Student: The target is a Fur family transcriptional regulator from Thermodesulfobacterium: MRHGGWCWKKHGFKECGLRKTQAREALIKLLSQTEGHLTAEEIFWKLKEVLPGIGLATVYRTLELLTQLGIIKKLDFQEGKARFEFIKQEERDHHHLICKVCGKIINYPPSEEYQVLKDLTQKIEQDFDFKVETLEIQAYGVCKDCKKP

The starting design is an 82-residue minibinder: MTFEELFEKYIGADDEGIADAFFEFVRESLEYLRAESEEIAEFFAEITADDVERVRREPDPEFIRYVMENMLEDAEILLANQ

This is the structural model for those sequences.
């Protein structure tokens, strides 16, 4: 049996859509009010506090949908678990600094580096005959707090 | 017996019997999952504990069926990813 389809078989898409809408709204609210970058499990436990009975599978499907819609961003920091953040209208396409010591993730806004990234994109396209659709930077290192002796 | 067959055994109970069916479903679900992996069974118990206590405190048939459906999906995902 393919998972994710059971509600459809028993209740019809209208009732399943209402439950999915509640999960979407709660998840968007949670992430829009959170400064950090949450894993799916962290989101699940926080949603459990406000949506009794919510399943882990529902959280994964909702995260996948919201990522595909561009409402949230899925972040892979090579730690084995994806993290998610809400996309604010004025913060489209920003970069991340990852501290390898404490795991802190710092958002680096694209203001000054926007032209640098355009120049890099043009160079990549010229040098490799490659169409760049997205260019994002993840910098791994040591934050100021972990750099101190 | 598949986990979906286990779910089907209990989900058909009427509103008067669904709470008793739920607790049996939970018990058998943990036995089923433990036979596959102790780690999966422990995680399943953790993610469902609050729902089980809520049903014990206030056995609402509509909520029970909702939770049972979510438990089926969660168990199937956990089994598929081991």
């Amino acid at each position: 049996m393919r998972h994710g389809g059971w509600c459809w078989k028993k209740h019809g898409f209208k009732e399943c859509g209402l439950r999915k809408t509640q999960a979407r709204e709660a998840l968007i609210k949670l992430l829009s009010q959170t400064e950090g970058h949450l894993t799916a499990e962290e989101i699940f436990w926080k949603l459990k506090e406000v949506l009794p009975g919510i399943g882990l599978a529902t959280v994964y499907r909702t995260l996948e949908l919201l990522t595909q819609l561009g409402i949230i961003k899925k972040l892979d920091f090579q730690e084995g678990k994806a993290r998610f953040e809400f996309i604010k209208q004025e913060e489209r396409d920003h970069h991340h600094l990852i501290c390898k010591v404490c795991g802190k993730i710092i958002n680096y806004p694209p203001s000054e580096e926007y032209q640098v990234l355009k120049d890099l994109t043009q160079k990549i396209e010229q040098d490799f005959d490659f169409k760049v659709e997205t260019l994002e930077i993840q910098a791994y290192g040591v934050c100021k707090d972990c750099k101190k002796p | 017996m598949t986990f979906e067959e286990l779910f089907e055994k209990y989900i058909g109970a009427d509103d008067e019997g669904i709470a008793d069916a739920f607790f049996e479903f939970v018990r058998e679900s943990l036995e089923y999952l433990r036979a596959e992996s102790e780690e999966i069974a422990e995680f399943f118990a953790e993610i469902t504990a609050d729902d089980v206590e809520r049903v014990r405190r206030e056995p609402d048939p509509e909520f029970i069926r909702y939770v049972m459906e979510n438990m089926l999906e969660d168990a199937e995902i956990l089994l598929a990813n081991q």

Where do they meet?

Tutor: Binder helices 3 and 4 cover the target's P52 to G55 loop and the helices flanking it, while binder helix 1 touches target W6. All structures and outcomes here are computed predictions, so experiments might show something different.

Student: What should the binder edit N70D do to target engagement?

Tutor: It is predicted to weaken it greatly. N70, on helix 4, hydrogen-bonds to the backbone of target G53 and rests against G55. With aspartate, the binder has no reliable placement. Asparagine can donate a hydrogen bond to a backbone carbonyl and charged aspartate cannot, which may explain the loss.

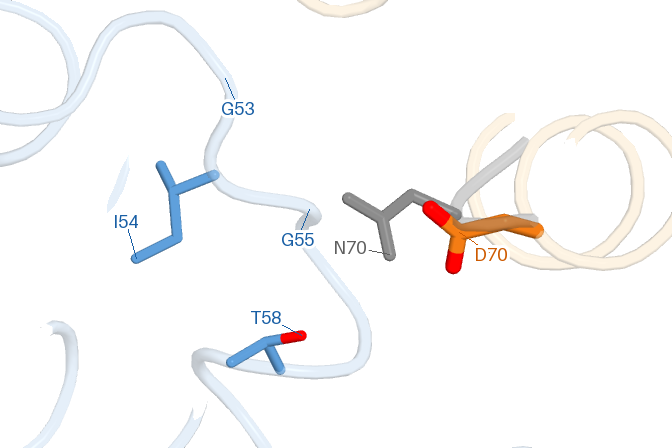
N70D is shown with the old side chain gray, the new one orange, and target G53, I54, G55 and T58 blue. Throughout, dashed lines are the polar contacts of just the one model drawn; some don't hold up in repeat predictions, and the text doesn't count them.

Student: Does I47V+L72E+I77F outperform the starting design?

Tutor: Yes, it is predicted to bind better, and becomes the best design so far. On helix 4, I77 touches only target A57, whereas the larger F77 also reaches L56 and Y60. V47, on helix 3, keeps the contacts with target F44 and W45, and position 72 has no lasting contact either way. Broader hydrophobic packing is a plausible cause, though no edit is isolated.

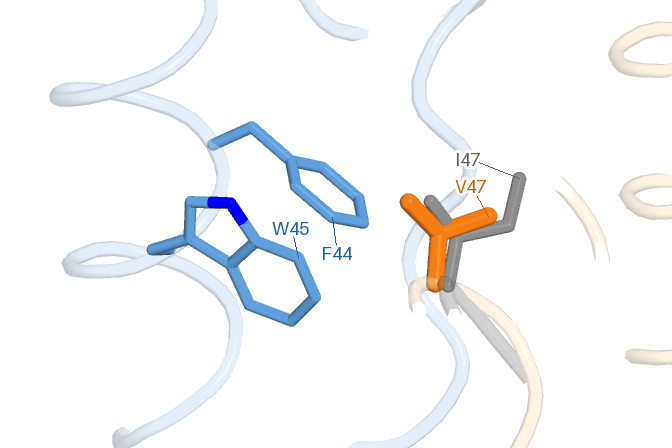
I47V is shown beside target F44 and W45.

Student: Does F63L raise binding?

Tutor: No, it sharply lowers predicted binding. The F63 ring, on helix 4, lies against target P52 and G53, and the leucine candidate finds no dependable pose. A flat ring probably covers proline and glycine better than a branched side chain.

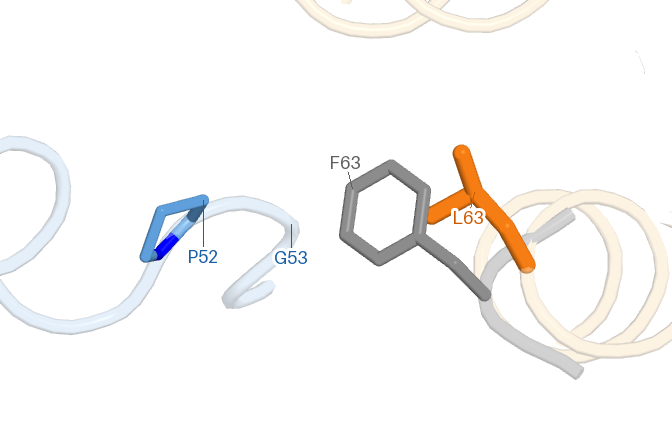
F63L is shown beside target P52 and G53.

Student: What do you expect from F43R?

Tutor: Stronger predicted engagement, so it is carried forward. On helix 3, F43 leans on target L56, while R43 forms a salt bridge with target E41. Pairing with that acid seems worth more than the ring's packing.

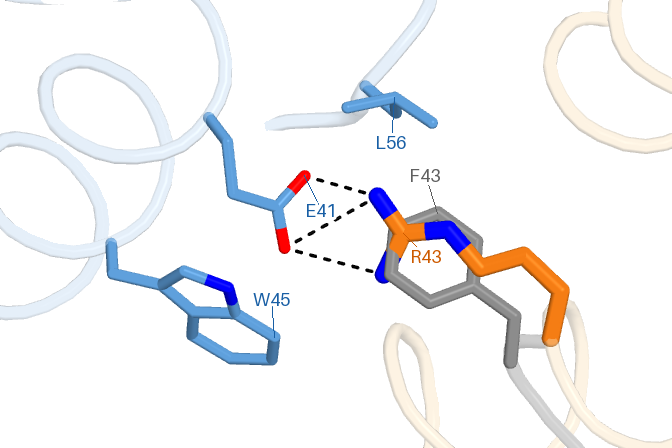
F43R is shown with target E41, W45 and L56.

Student: Does F7M+E46R+D51A beat the best design so far?

Tutor: No, it is predicted to fall far short. On helix 3, D51 forms a salt bridge with target K48 and a hydrogen bond to the G53 backbone, and alanine makes neither. R46 only grazes target W45, where E46 packs, while M7 still meets target W6. Binder D50 gains contact with target K48, but binder E69 loses its bond to target H11. Losing D51 is a likely contributor, though the edits cannot be separated.

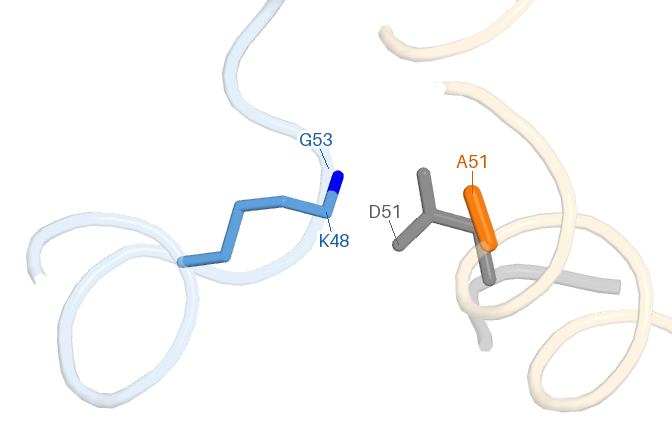
D51A is shown with target K48 and G53.

Student: Say whether I11M+E62N+F77L raises binding.

Tutor: It doesn't; computed binding is about flat, and the edits are dropped. M11, like I11, touches target W6, and L77 retains target L56, A57 and Y60. N62 brushes target R19, where E62 has no steady partner, and binder V47 gains a backbone hydrogen bond to target K48. Leucine appears able to cover the same patch as phenylalanine, at least in this combination.

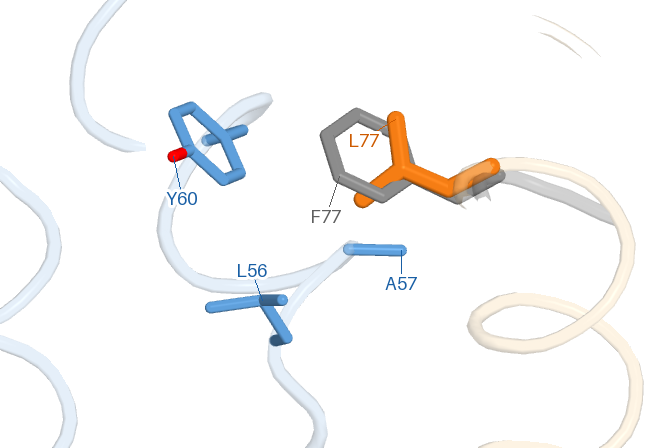
F77L is shown against target L56, A57 and Y60.

Student: How should R54E+F63R+F77W affect engagement?

Tutor: It is expected to be much weaker. Binder R54 and F63 both pack against target P52. E54 hardly reaches it, and R63 touches it and bonds to its backbone but gives up target G53. W77 keeps the partners of F77. Poorer coverage of the loop may be responsible, but no single edit can be blamed.

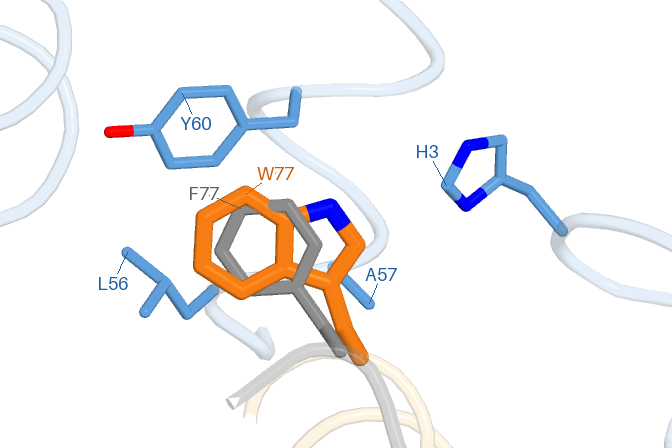
F77W is shown with target H3, L56, A57 and Y60.

Student: Is F63R+D74V+F77W an improvement on the best design so far?

Tutor: No, it is modelled as far worse, with no trustworthy pose from which to read new contacts. D74, on helix 4, hydrogen-bonds to the backbone of target L56 and A57. They begin a helix, where exposed NH groups suit a carboxylate, and valine cannot accept those bonds. The ring at 63 also goes and the one at 77 grows, so the cause remains uncertain.

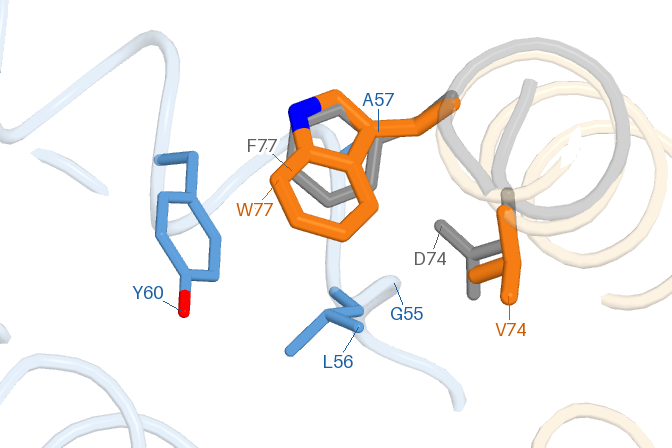
F77W and D74V are laid onto the earlier design's pose, near target G55, L56, A57 and Y60.

Student: Does F63Y increase binding?

Tutor: No, predicted binding is roughly level, so F63 stays. Tyrosine covers target P52 and G53 just as phenylalanine does. The shared ring seems to do the work, with little effect from the hydroxyl.

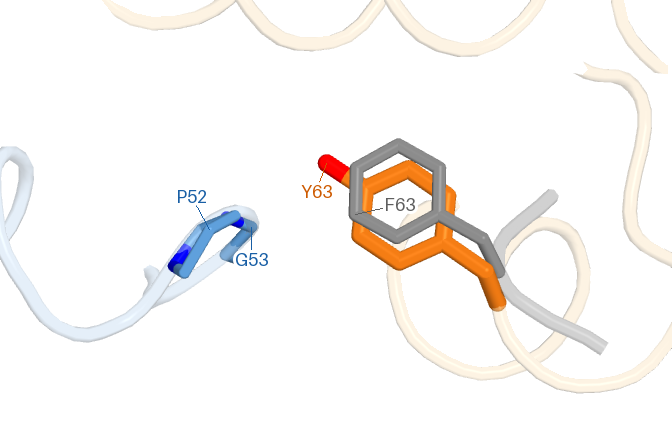
F63Y is shown beside target P52 and G53.

Student: Predict the consequence of F7Y+F63W+F77L.

Tutor: Much weaker engagement is expected. Y7, on helix 1, loses the steady contact F7 has with target W6. W63 and L77 keep their positions' partners, but binder R54 leaves target P52 and binder E69 leaves target W6. The bulkier side chains may shift the fit, though their effects are entangled.

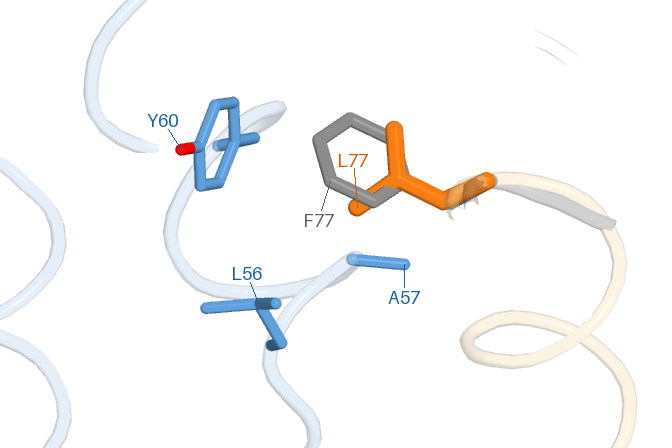
F77L is shown near target L56, A57 and Y60, with the old binder laid onto the new pose.

Student: Does E62T outperform the best design so far?

Tutor: No, its predicted performance is on par, and E62 stays. Neither side chain at this helix 4 position holds a steady target contact here, which probably explains the indifference.

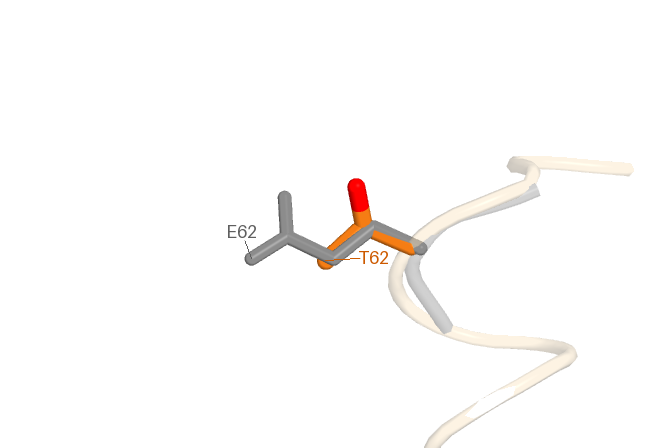
E62T is shown with no target residue near enough to draw.

Student: Does F63G strengthen binding?

Tutor: No, computed binding drops steeply. Glycine has no side chain to lay over target P52 and G53, and both contacts disappear. Together with the leucine and tyrosine candidates, this suggests the loop needs an aromatic face here.

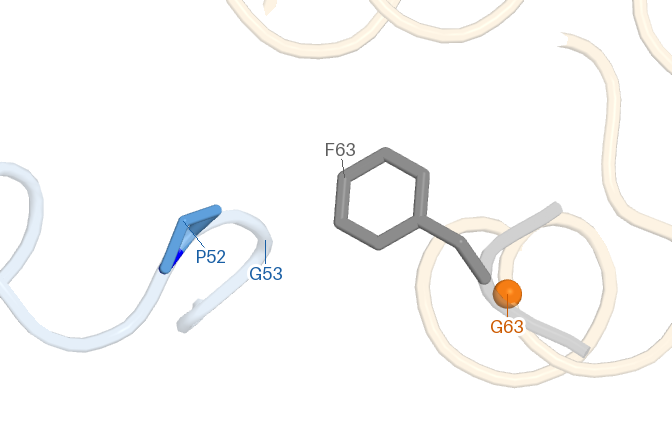
F63G is shown beside target P52 and G53.

Student: What follows from Y66W+E69F+D74Q?

Tutor: Far weaker predicted engagement, with no settled placement. Beforehand, Y66 lies against target R19 and G53, and E69 touches target W6, hydrogen-bonds to H11 and pairs with R19. D74 holds the target backbone at L56 and A57. Enlarging a ring and removing two charges along helix 4 could disrupt any of these.

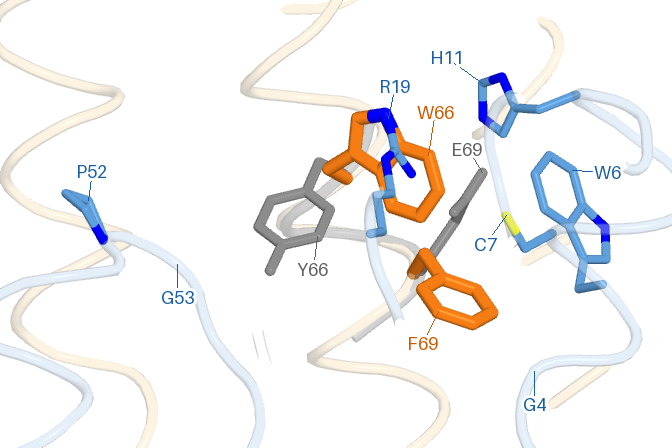
E69F and Y66W are laid onto the earlier design's pose, near target W6, H11, R19, P52 and G53.

Student: Does N70A do better than the best design so far?

Tutor: No, it is predicted to do far worse, and its position on the target is uncertain. Alanine cannot make the asparagine's hydrogen bond to target G53 and offers less surface to G55. Since both aspartate and alanine fare badly, the amide itself probably matters.

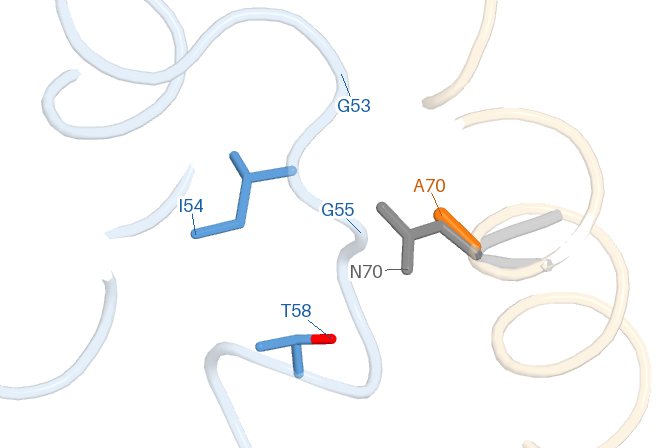
N70A is laid onto the earlier design's pose, near target G53, I54, G55 and T58.

Student: Say whether F7L+E46Q+D74E improves binding.

Tutor: It doesn't; modelled binding is much lower. L7 loses the contact with target W6, while Q46 stays on target W45 and E74 keeps the backbone bonds to target L56 and A57. Elsewhere, binder E69 loses its links to target H11 and R19, and binder N70 comes off target G55. The longer acid or the lost ring may unsettle the fit, but this candidate cannot say which.

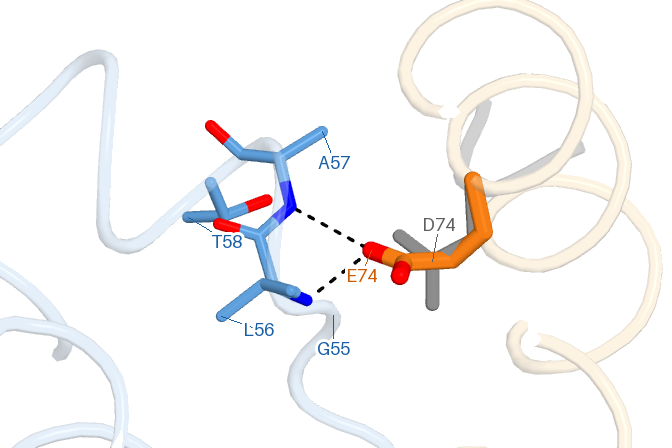
D74E is shown with target G55, L56, A57 and T58.

Student: What should I11M+T48Y+E69Y do to engagement?

Tutor: It is predicted to strengthen it, giving a new best design so far. M11 stays on target W6. Y48, on helix 3, skims target K48, G53 and G55, where T48 has no lasting contact. Y69 gives up the glutamate's contacts with target W6, H11 and R19, and binder N70 comes off target G55. However, binder R43 and V47 now meet target L56, and V47 gains a backbone hydrogen bond to target K48. Helix 3 may sit more snugly, but the contacts do not clearly explain the gain or single out an edit.

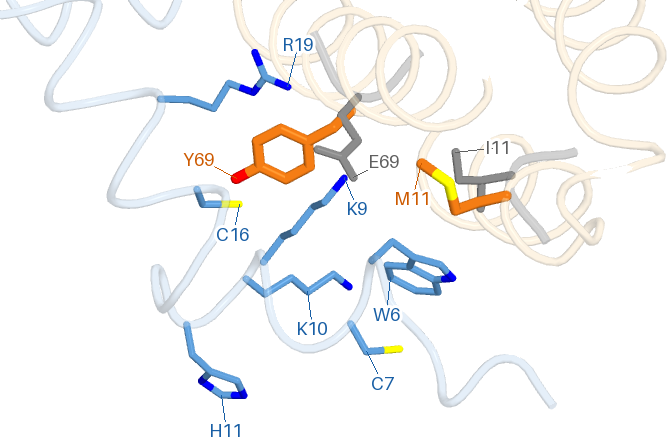
E69Y and I11M are shown near target W6, K10, H11 and R19.

Student: Does D74E alone outperform that design?

Tutor: No, its predicted binding is far weaker. E74 still bonds to the backbone of target L56 and A57 and touches L56, but loses the packing against G55. With charge unchanged, the extra methylene probably spoils the spacing. Keeping the same hydrogen bonds does not guarantee the same fit.

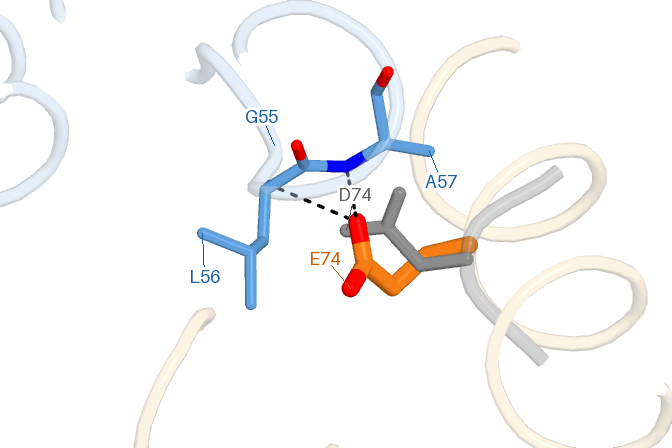
D74E is shown beside target G55, L56 and A57.

Student: Which design is best overall?

Tutor: The one carrying I11M+F43R+I47V+T48Y+E69Y+L72E+I77F, which is predicted to bind far better than the start and has a confidently modelled interface. Its sequence is: MTFEELFEKYMGADDEGIADAFFEFVRESLEYLRAESEEIAERFAEVYADDVERVRREPDPEFIRYVMYNMEEDAEFLLANQ

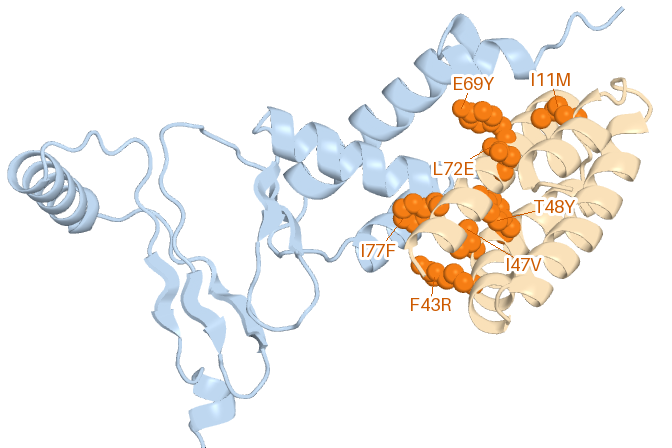
The whole final complex is shown with the target pale blue, the binder pale orange, and side chains that differ from the start as orange spheres.

Student: What does this target want from a binder?

Tutor: The predictions favor a close fit from target P52 to A57, much of it against backbone. On binder helix 4, that means phenylalanine or tyrosine at 63 over target P52 and G53, asparagine at 70 bonding to target G53, and aspartate at 74 capping the target helix at L56 and A57. Single edits support all three, as well as arginine at 43 opposite target E41.

With less certainty, since the edits come in groups, they favor a hydrophobic side chain such as phenylalanine at 77 against target L56, A57 and Y60. The same caution applies to binder D51 pairing with target K48, binder R54 on target P52, and binder F7 and M11 on target W6. Binder position 62 appears tolerant, and the E69 salt bridge can be given up, at least alongside I11M+T48Y.

They argue against removing the ring at 63, replacing the amide at 70, or lengthening the acid at 74 by even one carbon.